The target is a DUF1844 domain-containing protein from an Acidobacteriota bacterium. Its site combines a largely nonpolar helical surface with a neighboring proline-rich loop, and the binder is a 112-residue nanobody.

Target sequence: MADQPQITFTLFVLSLAASAEIHLGSLPPPGSDKPQPPNLKAASHLIEVLAMLKDKTSGNLDEDEERRVDSVLYDLRLRFVEASGGEKRVVEP

Starting nanobody: EVQLVESGGGLVQAGGSLRLSCVASGIDYDLFYVAWYRQPPGNERDWVATILVGSIYYADSVKGRFTVSRDNAKNTLYLQMNSLEPEDTATYYCWDQRGNIWGQGTLVTVSS

Here is the predicted structure of the unmutated complex.
């Protein structure tokens, strides 16, 4: 059997994050070595699912779990803005 | 920088088995999103299998015959190949998404 981690909250969060990253065009999907064009609707949906999970688990996460879901949400939201806004990284000097 | 080294290739008769290894060098290599690909002689690189977080995916042509596993303590990805067929003849590559890097490959030849 493959050496996989036990199913945990953190593993589930990371799996959802990976799916969101694939839809954002940050990760290639399984079977490809190249990212696909963004599907922002799908990415937004997964980010909302993660936000809902954080809300529904409030007060029930250990410190590592809470830190991980917060970090994932922060990173995904940042990448979503970058993908949706066409990189408004300030083009002035 | 992460570097990948494949090994374990060789000549085997149809119906036989081989186990390939891919050793990563680099202290922050965690095998989070890694894959096996193969390139048959004169053809494009084909996908074989992927480990993505806690999920493993296989190409239809290898399902039931190939098994991927990993040893995180050794930073090593394995590909167990059973019931080998001549069409499995290829150079097998390990790929890491994070660095978008490939190993140098290990040749597998399956004779009839």
């Amino acid at each position: 059997m493959a050496d996989q981690p036990q199913i945990t909250f953190t593993l589930f969060v990371l799996s959802l994050a990976a799916s969101a990253e694939i839809h954002l065009g940050s990760l290639p999907p399984p079977g490809s070595d190249k990212p696909q064009p963004p599907n922002l609707k799908a990415a937004s949906h997964l980010i909302e699912v993660l936000a809902m999970l954080k809300d529904k688990t409030s007060g029930n996460l250990d410190e590592d779990e809470e830190r991980r879901v917060d970090s994932v949400l922060y990173d995904l939201r940042l990448r979503f803005v970058e993908a949706s806004g066409g990189e408004k990284r300030v083009v002035e000097p | 920088e992460v570097q990948l080294v494949e090994s374990g290739g060789g000549l085997v008769q149809a119906g036989g088995s081989l186990r390939l290894s891919c050793v990563a060098s680099g202290i922050d290599y965690d095998l989070f999103y890694v894959a096996w690909y193969r390139q048959p002689p004169g053809n494009e690189r084909d996908w074989v299998a992927t480990i993505l977080v806690g999920s493993i995916y296989y190409a239809d042509s290898v399902k039931g015959r190939f098994t991927v596993s990993r040893d995180n303590a050794k930073n090593t990805l394995y590909l167990q190949m059973n019931s080998l067929e001549p069409e499995d003849t290829a150079t097998y590559y390990c790929w890491d998404q994070r660095g978008n890097i490939w190993g140098q490959g290990t040749l597998v030849t399956v004779s009839s």

Residues are numbered sequentially along each chain, not by an antibody scheme. All structures and binding effects described here are computed, not measured.

The target's helical surface includes L11, L14, S15, A18, E21 and I22, and the loop runs from L27 to D33. At the start, the nanobody's CDR2 meets the helix through L52 and V53, while its W47, T50, L52 and Y57 surround target P30. Binder Y33 and Y37 hydrogen-bond to the loop's backbone. Each step changes the incumbent, the best design so far, and is judged against it.

What happens when CDR2 takes S55D and Y57L together?

The result is a predicted loss. Binder S55 has no steady contact, whereas Y57 rests against target P30. Aromatic rings pack well on proline, so leucine may be a poorer partner, but the variant has no reliable pose and the new charge could also matter.

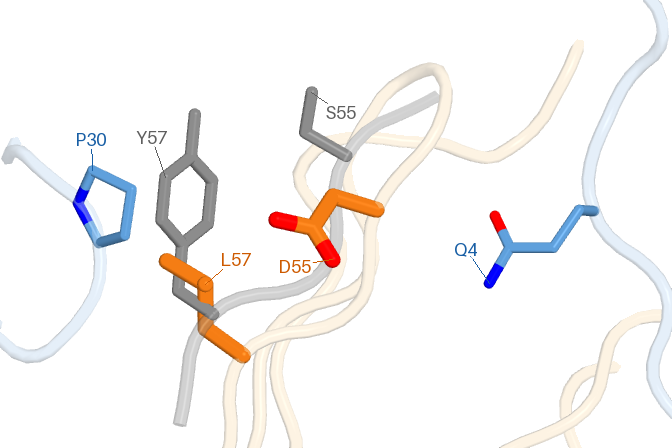
Y57L and S55D near target Q4 and P30, with old side chains gray, new ones orange and target residues blue. Only one of the repeated predictions is pictured each time, with dashes for its possible hydrogen bonds; some don't hold up in repeat predictions, and the text doesn't count them.

How do T50V and S55N in CDR2 fare alongside W95S in CDR3?

They bring a large predicted loss. In the incumbent, T50 touches target P30 and W95 lies against target P28. Trading tryptophan for serine removes a broad packing surface, a plausible cost, though the complex is too uncertain to single out one change.

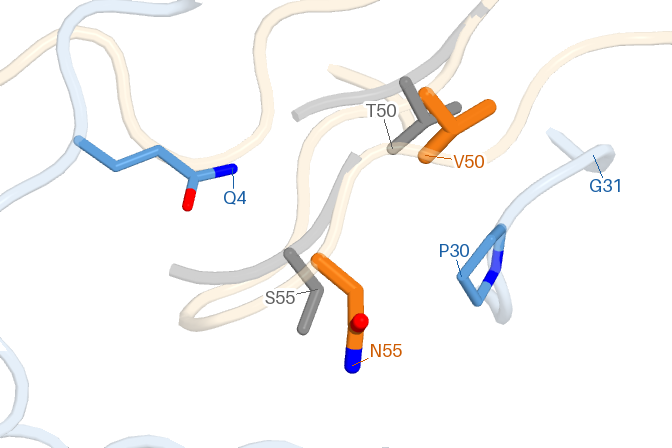
T50V and S55N laid onto the incumbent's pose, beside target Q4, P30 and G31.

What if Y57L is paired with S55T?

The predicted loss is large, and no dependable placement emerges. The ring over target P30 is again removed. Since this variant differs from the first only at binder position 55, threonine appears less suitable than aspartate in this setting.

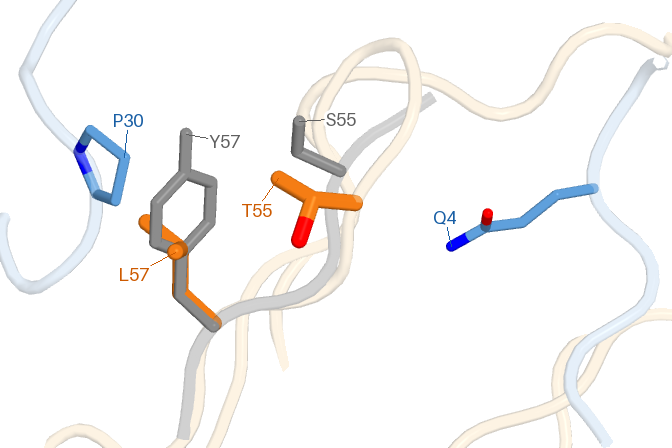
Y57L and S55T overlaid on the incumbent's pose, near target Q4 and P30.

What does N100S do in CDR3?

It gives a predicted loss. Binder N100 has no steady hold on the target, and the variant's position is uncertain, so the contacts leave this result unexplained.

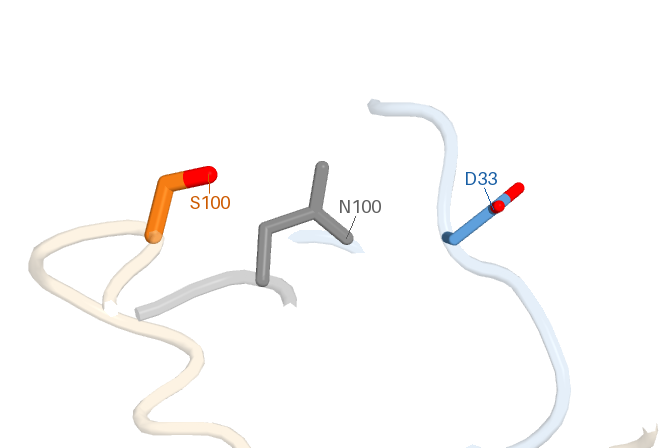
N100S shown with target D33.

How does the nanobody respond to T50F with Q97V?

A large loss is predicted. Binder T50 sits against target P30, and Q97 in CDR3 against target L27. Phenylalanine may crowd the cluster around the proline, but without a trustworthy pose the two changes cannot be separated.

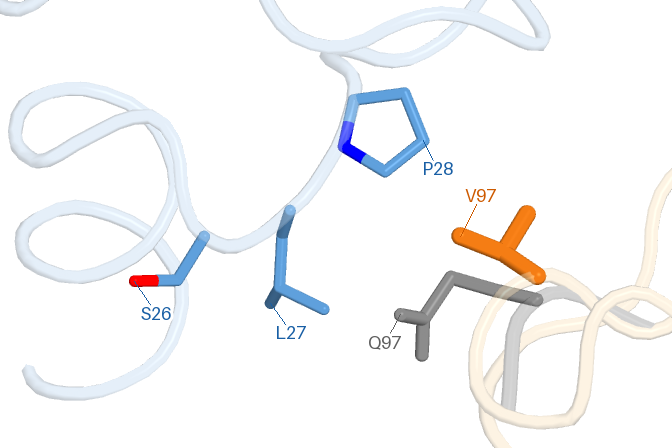
Q97V placed on the incumbent's pose, with target S26, L27 and P28.

What comes of adding L52W to S55T and Y57L?

The prediction is essentially level with the incumbent, which stays. Binder W52 keeps leucine's contacts with target A18 and P30 and extends to I22 and L27. L57 still touches P30, and T55 finds no steady partner.

The pose shifts. Binder Y33 loses its hydrogen bonds to the loop but reaches target A18, Q97 trades target L27 for a hydrogen bond to the P28 backbone, and R98 forms a salt bridge with target E21. Because S55T and Y57L alone fare so poorly, tryptophan evidently compensates here, perhaps by spanning helix and loop.

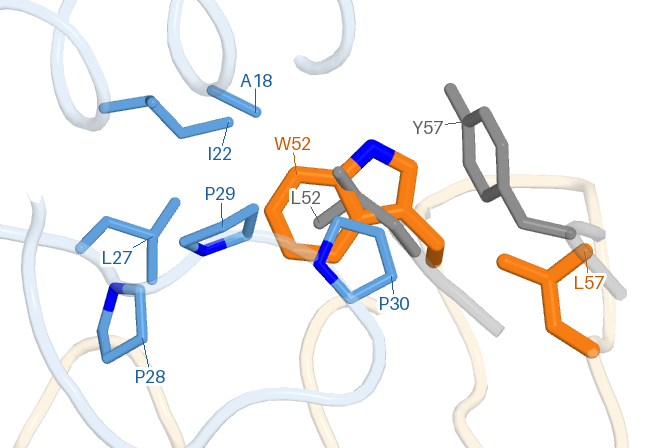
L52W and Y57L among target A18, I22 and L27 to P30.

What does G54V do in CDR2?

It earns a predicted gain and becomes the incumbent. Glycine only grazes target L11, while valine packs against both I7 and L11, probably covering nonpolar surface that was left open. As the pose moves, binder F32 reaches target L11 and R98 pairs with target E21. The gain comes even though binder Y33 loses its hydrogen bonds to the loop and Q97 leaves target L27.

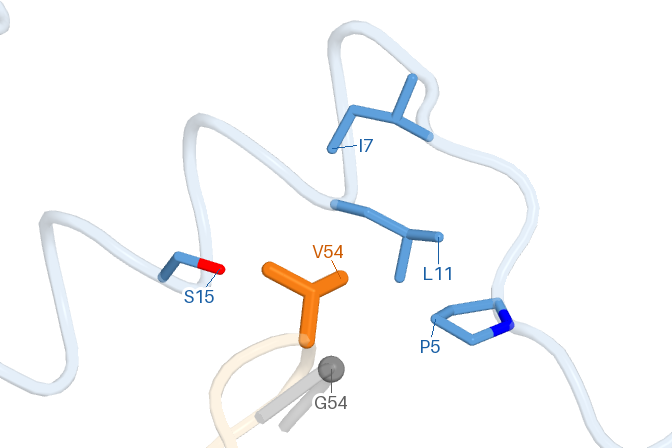
G54V with target P5, I7, L11 and S15.

With V54 in place, how does L52W fare together with R98N?

This step produces a large predicted loss, with no convincing pose. Binder L52 packs against target P30 in the incumbent, and R98 in CDR3 supplies the salt bridge to target E21. Short, neutral asparagine cannot replace that charge pair. Tryptophan was tolerated earlier, which points toward R98N, although the background has changed.

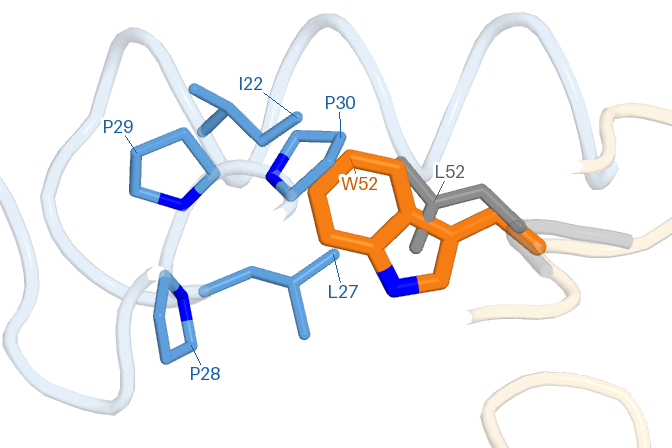
L52W beside target I22 and L27 to P30.

What about L52Y alone?

A predicted loss follows. Tyrosine keeps target P30, adds I22, L27 and P28, and hydrogen-bonds to the P28 backbone. Binder Q97 also gains packing on the loop. These additions do not explain the outcome, and they show that a more extensive interface need not be a better one.

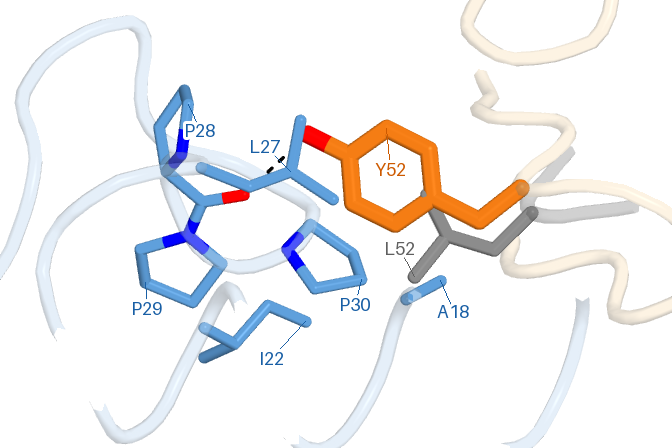
L52Y with target A18, I22 and L27 to P30.

What follows from F32Y in CDR1 and V53I in CDR2?

The pair leads to a predicted loss. Binder F32 touches target L11 and L14, but tyrosine keeps only L11. Isoleucine retains valine's partners, target L11, L14 and S15, and binder Y33 regains a hydrogen bond to the loop. Either the added hydroxyl or the extra bulk may sit poorly against the helix.

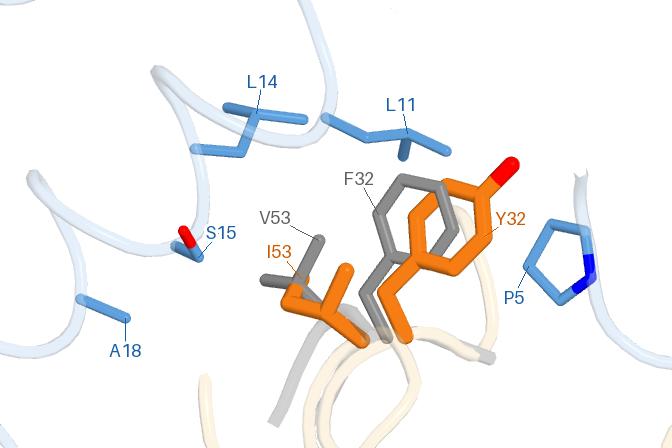
V53I and F32Y near target P5, L11, L14, S15 and A18.

How does CDR1 do with Y29F and F32L?

Here there is a predicted gain, and both changes join V54 in the incumbent. Binder position 29 has no steady contact before or after, and L32 merely brushes target L11 and L14, where phenylalanine packed. Binder L52 regains target A18, while V54 loses target I7. A smaller residue at 32 may let the nanobody settle differently, but the contacts offer no clear explanation and neither change is tested alone.

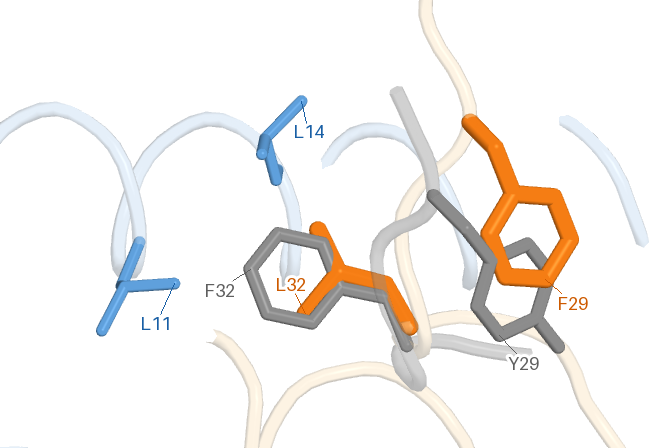
F32L and Y29F with target L11 and L14.

What is the effect of V53L?

The predicted loss is large. Valine in this incumbent touches target L14 and S15, and leucine adds L11 but shifts the pose. Together with the earlier isoleucine variant, this suggests that the spot against the helix suits a compact side chain.

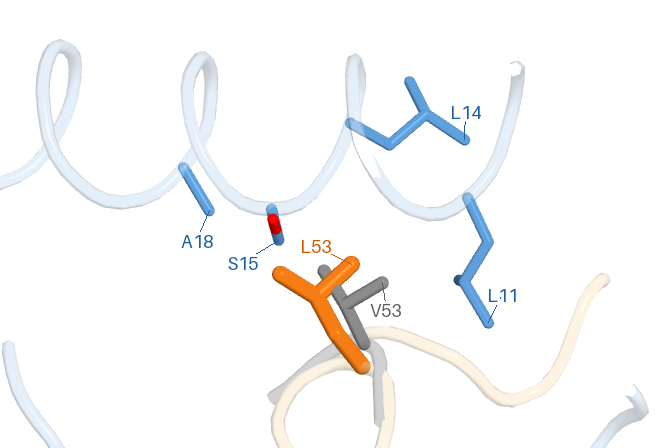
V53L facing target L11, L14, S15 and A18.

What happens with R98F in CDR3?

This single change causes a large predicted loss and leaves the binding pose unresolved. Phenylalanine cannot form arginine's salt bridge with target E21, which suggests that the charge pair is an important anchor.

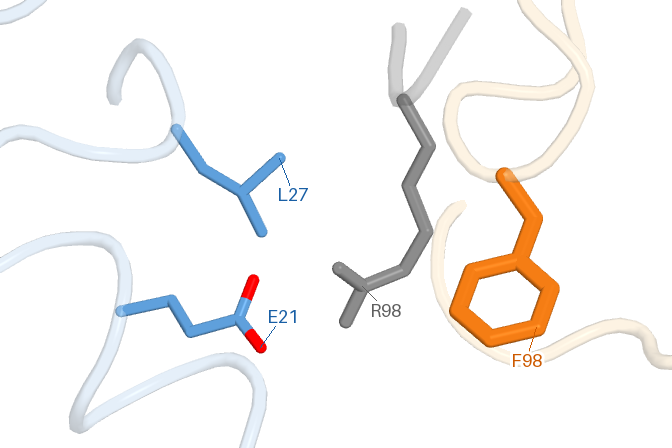
R98F near target E21 and L27.

And R98Y?

It too gives a large predicted loss. Tyrosine packs against target L27, but the bridge to E21 is gone. Along the target loop, binder Y33 and Q97 gain contacts with P28, while W95 leaves it and Y37 loses its hydrogen bond to the D33 backbone. Aromatic packing seems a poor substitute for the positive charge.

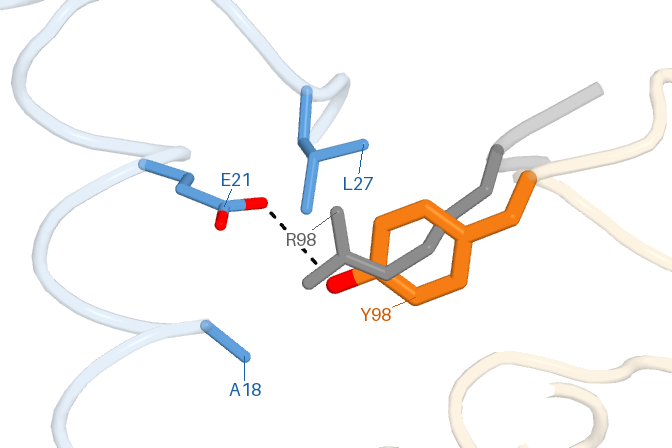
R98Y with target A18, E21 and L27.

What if T50Y accompanies R98F?

The outcome is again a large predicted loss, with no settled pose. The change at binder 98 removes the bridge to target E21, and a bulky ring replaces the threonine beside target P30. R98F is damaging enough alone that this step says little about T50Y.

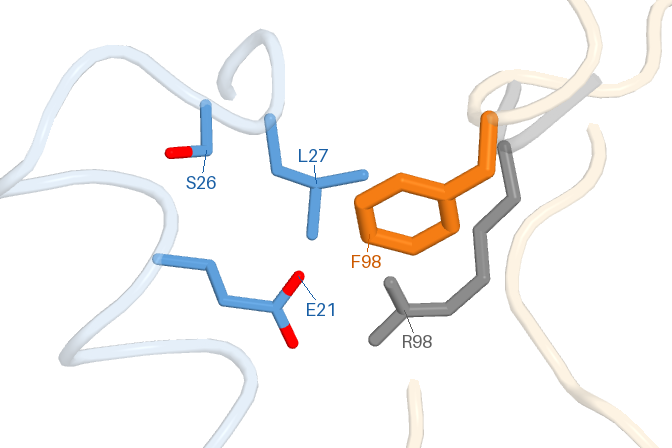
R98F superimposed on the incumbent's pose, with target E21, S26 and L27.

What does Y57L do on its own?

It results in a large predicted loss. Leucine still touches target P30, but binder L52 no longer does. New contacts, from binder D30 to target L11, binder Y33 to target P30 and the V54 backbone to target Q4, do not make up for the change. Tyrosine's flat ring probably suits the proline better, since leucine holds level only when accompanied by W52.

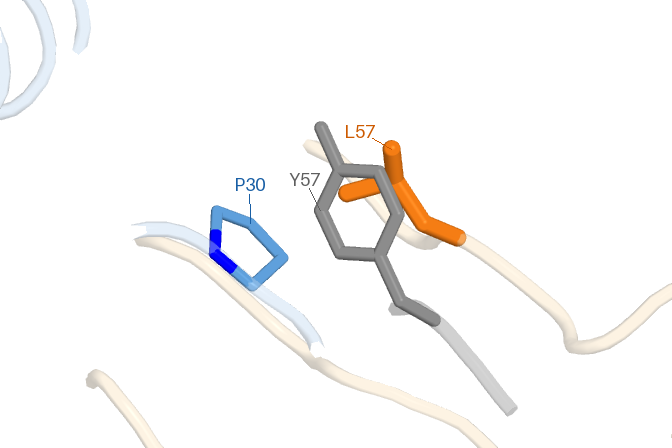
Y57L against target P30.

How do T50M, Y57I and W95Y fare as a set?

The model cannot place this variant with confidence and predicts a large loss. Binder T50 and Y57 both pack against target P30, and W95 against target P28 and D33. Three loop contacts are altered at once, so no single change can be blamed.

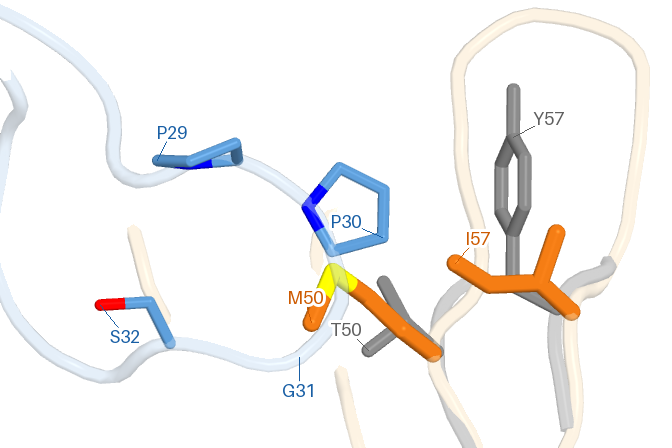
T50M and Y57I set onto the incumbent's pose, near target P29, P30, G31 and S32.

What comes of S55N and I56L in CDR2 with Q97V in CDR3?

They deliver a predicted gain and are carried forward. Binder N55 hydrogen-bonds to target S15, where serine had no steady partner, and position 56 remains without steady contact. V97 packs against target P28, which glutamine only skimmed. Binder D30 and L31 gain packing on the helix, while Y37 loses its hydrogen bonds to the loop and W47 leaves target P30.

The new hydrogen bond and nonpolar contact are plausible contributors, though neither is isolated. S55N and Q97V each appeared earlier in a losing combination, so a failed set does not condemn all its members.

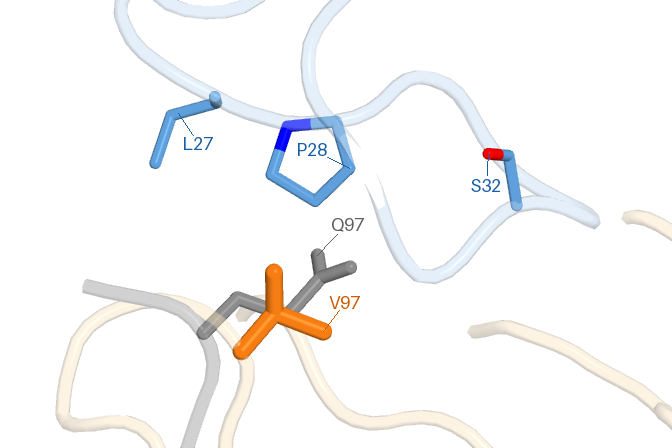
Q97V with target L27, P28 and S32.

This design is the overall best. It carries Y29F, F32L, G54V, S55N, I56L and Q97V, and shows a large predicted gain over the start, with a confidently modelled interface.

Final nanobody: EVQLVESGGGLVQAGGSLRLSCVASGIDFDLLYVAWYRQPPGNERDWVATILVVNLYYADSVKGRFTVSRDNAKNTLYLQMNSLEPEDTATYYCWDVRGNIWGQGTLVTVSS

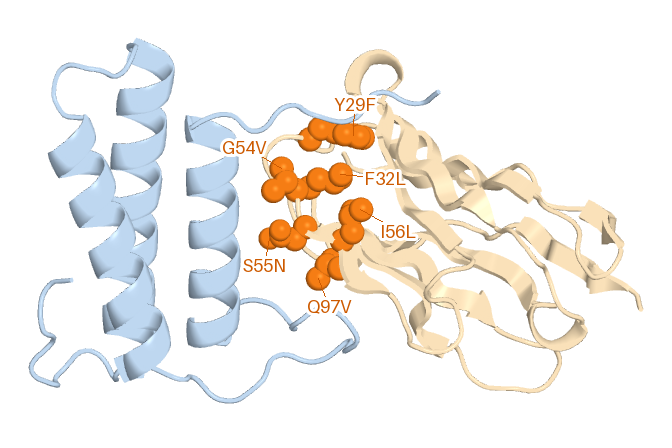
The final complex, with the target pale blue, the binder pale orange and side chains that differ from the start as orange spheres.

The predictions favor a binder that holds both the helix and the proline-rich loop. On the helical side, they favor compact nonpolar residues: V53 against target L14 and S15, V54 against target I7 and L11, and L52 against target A18. Binder N55 offers target S15 a polar partner. Arginine at binder 98, paired with target E21, is preferred to every replacement tried, and the final model adds a salt bridge from binder D28 to target R68, which no step tests.

On the loop, the predictions favor aromatic Y57 and small T50 at target P30, with V97 on target P28. Binder Y33 hydrogen-bonds to the loop's backbone and W95 packs against target D33, though neither is tested alone. The things to avoid are removing the charge at binder 98, enlarging 53, putting tyrosine at 52 and giving up the ring at 57 without compensation. Extra contacts alone are no guarantee of a predicted gain.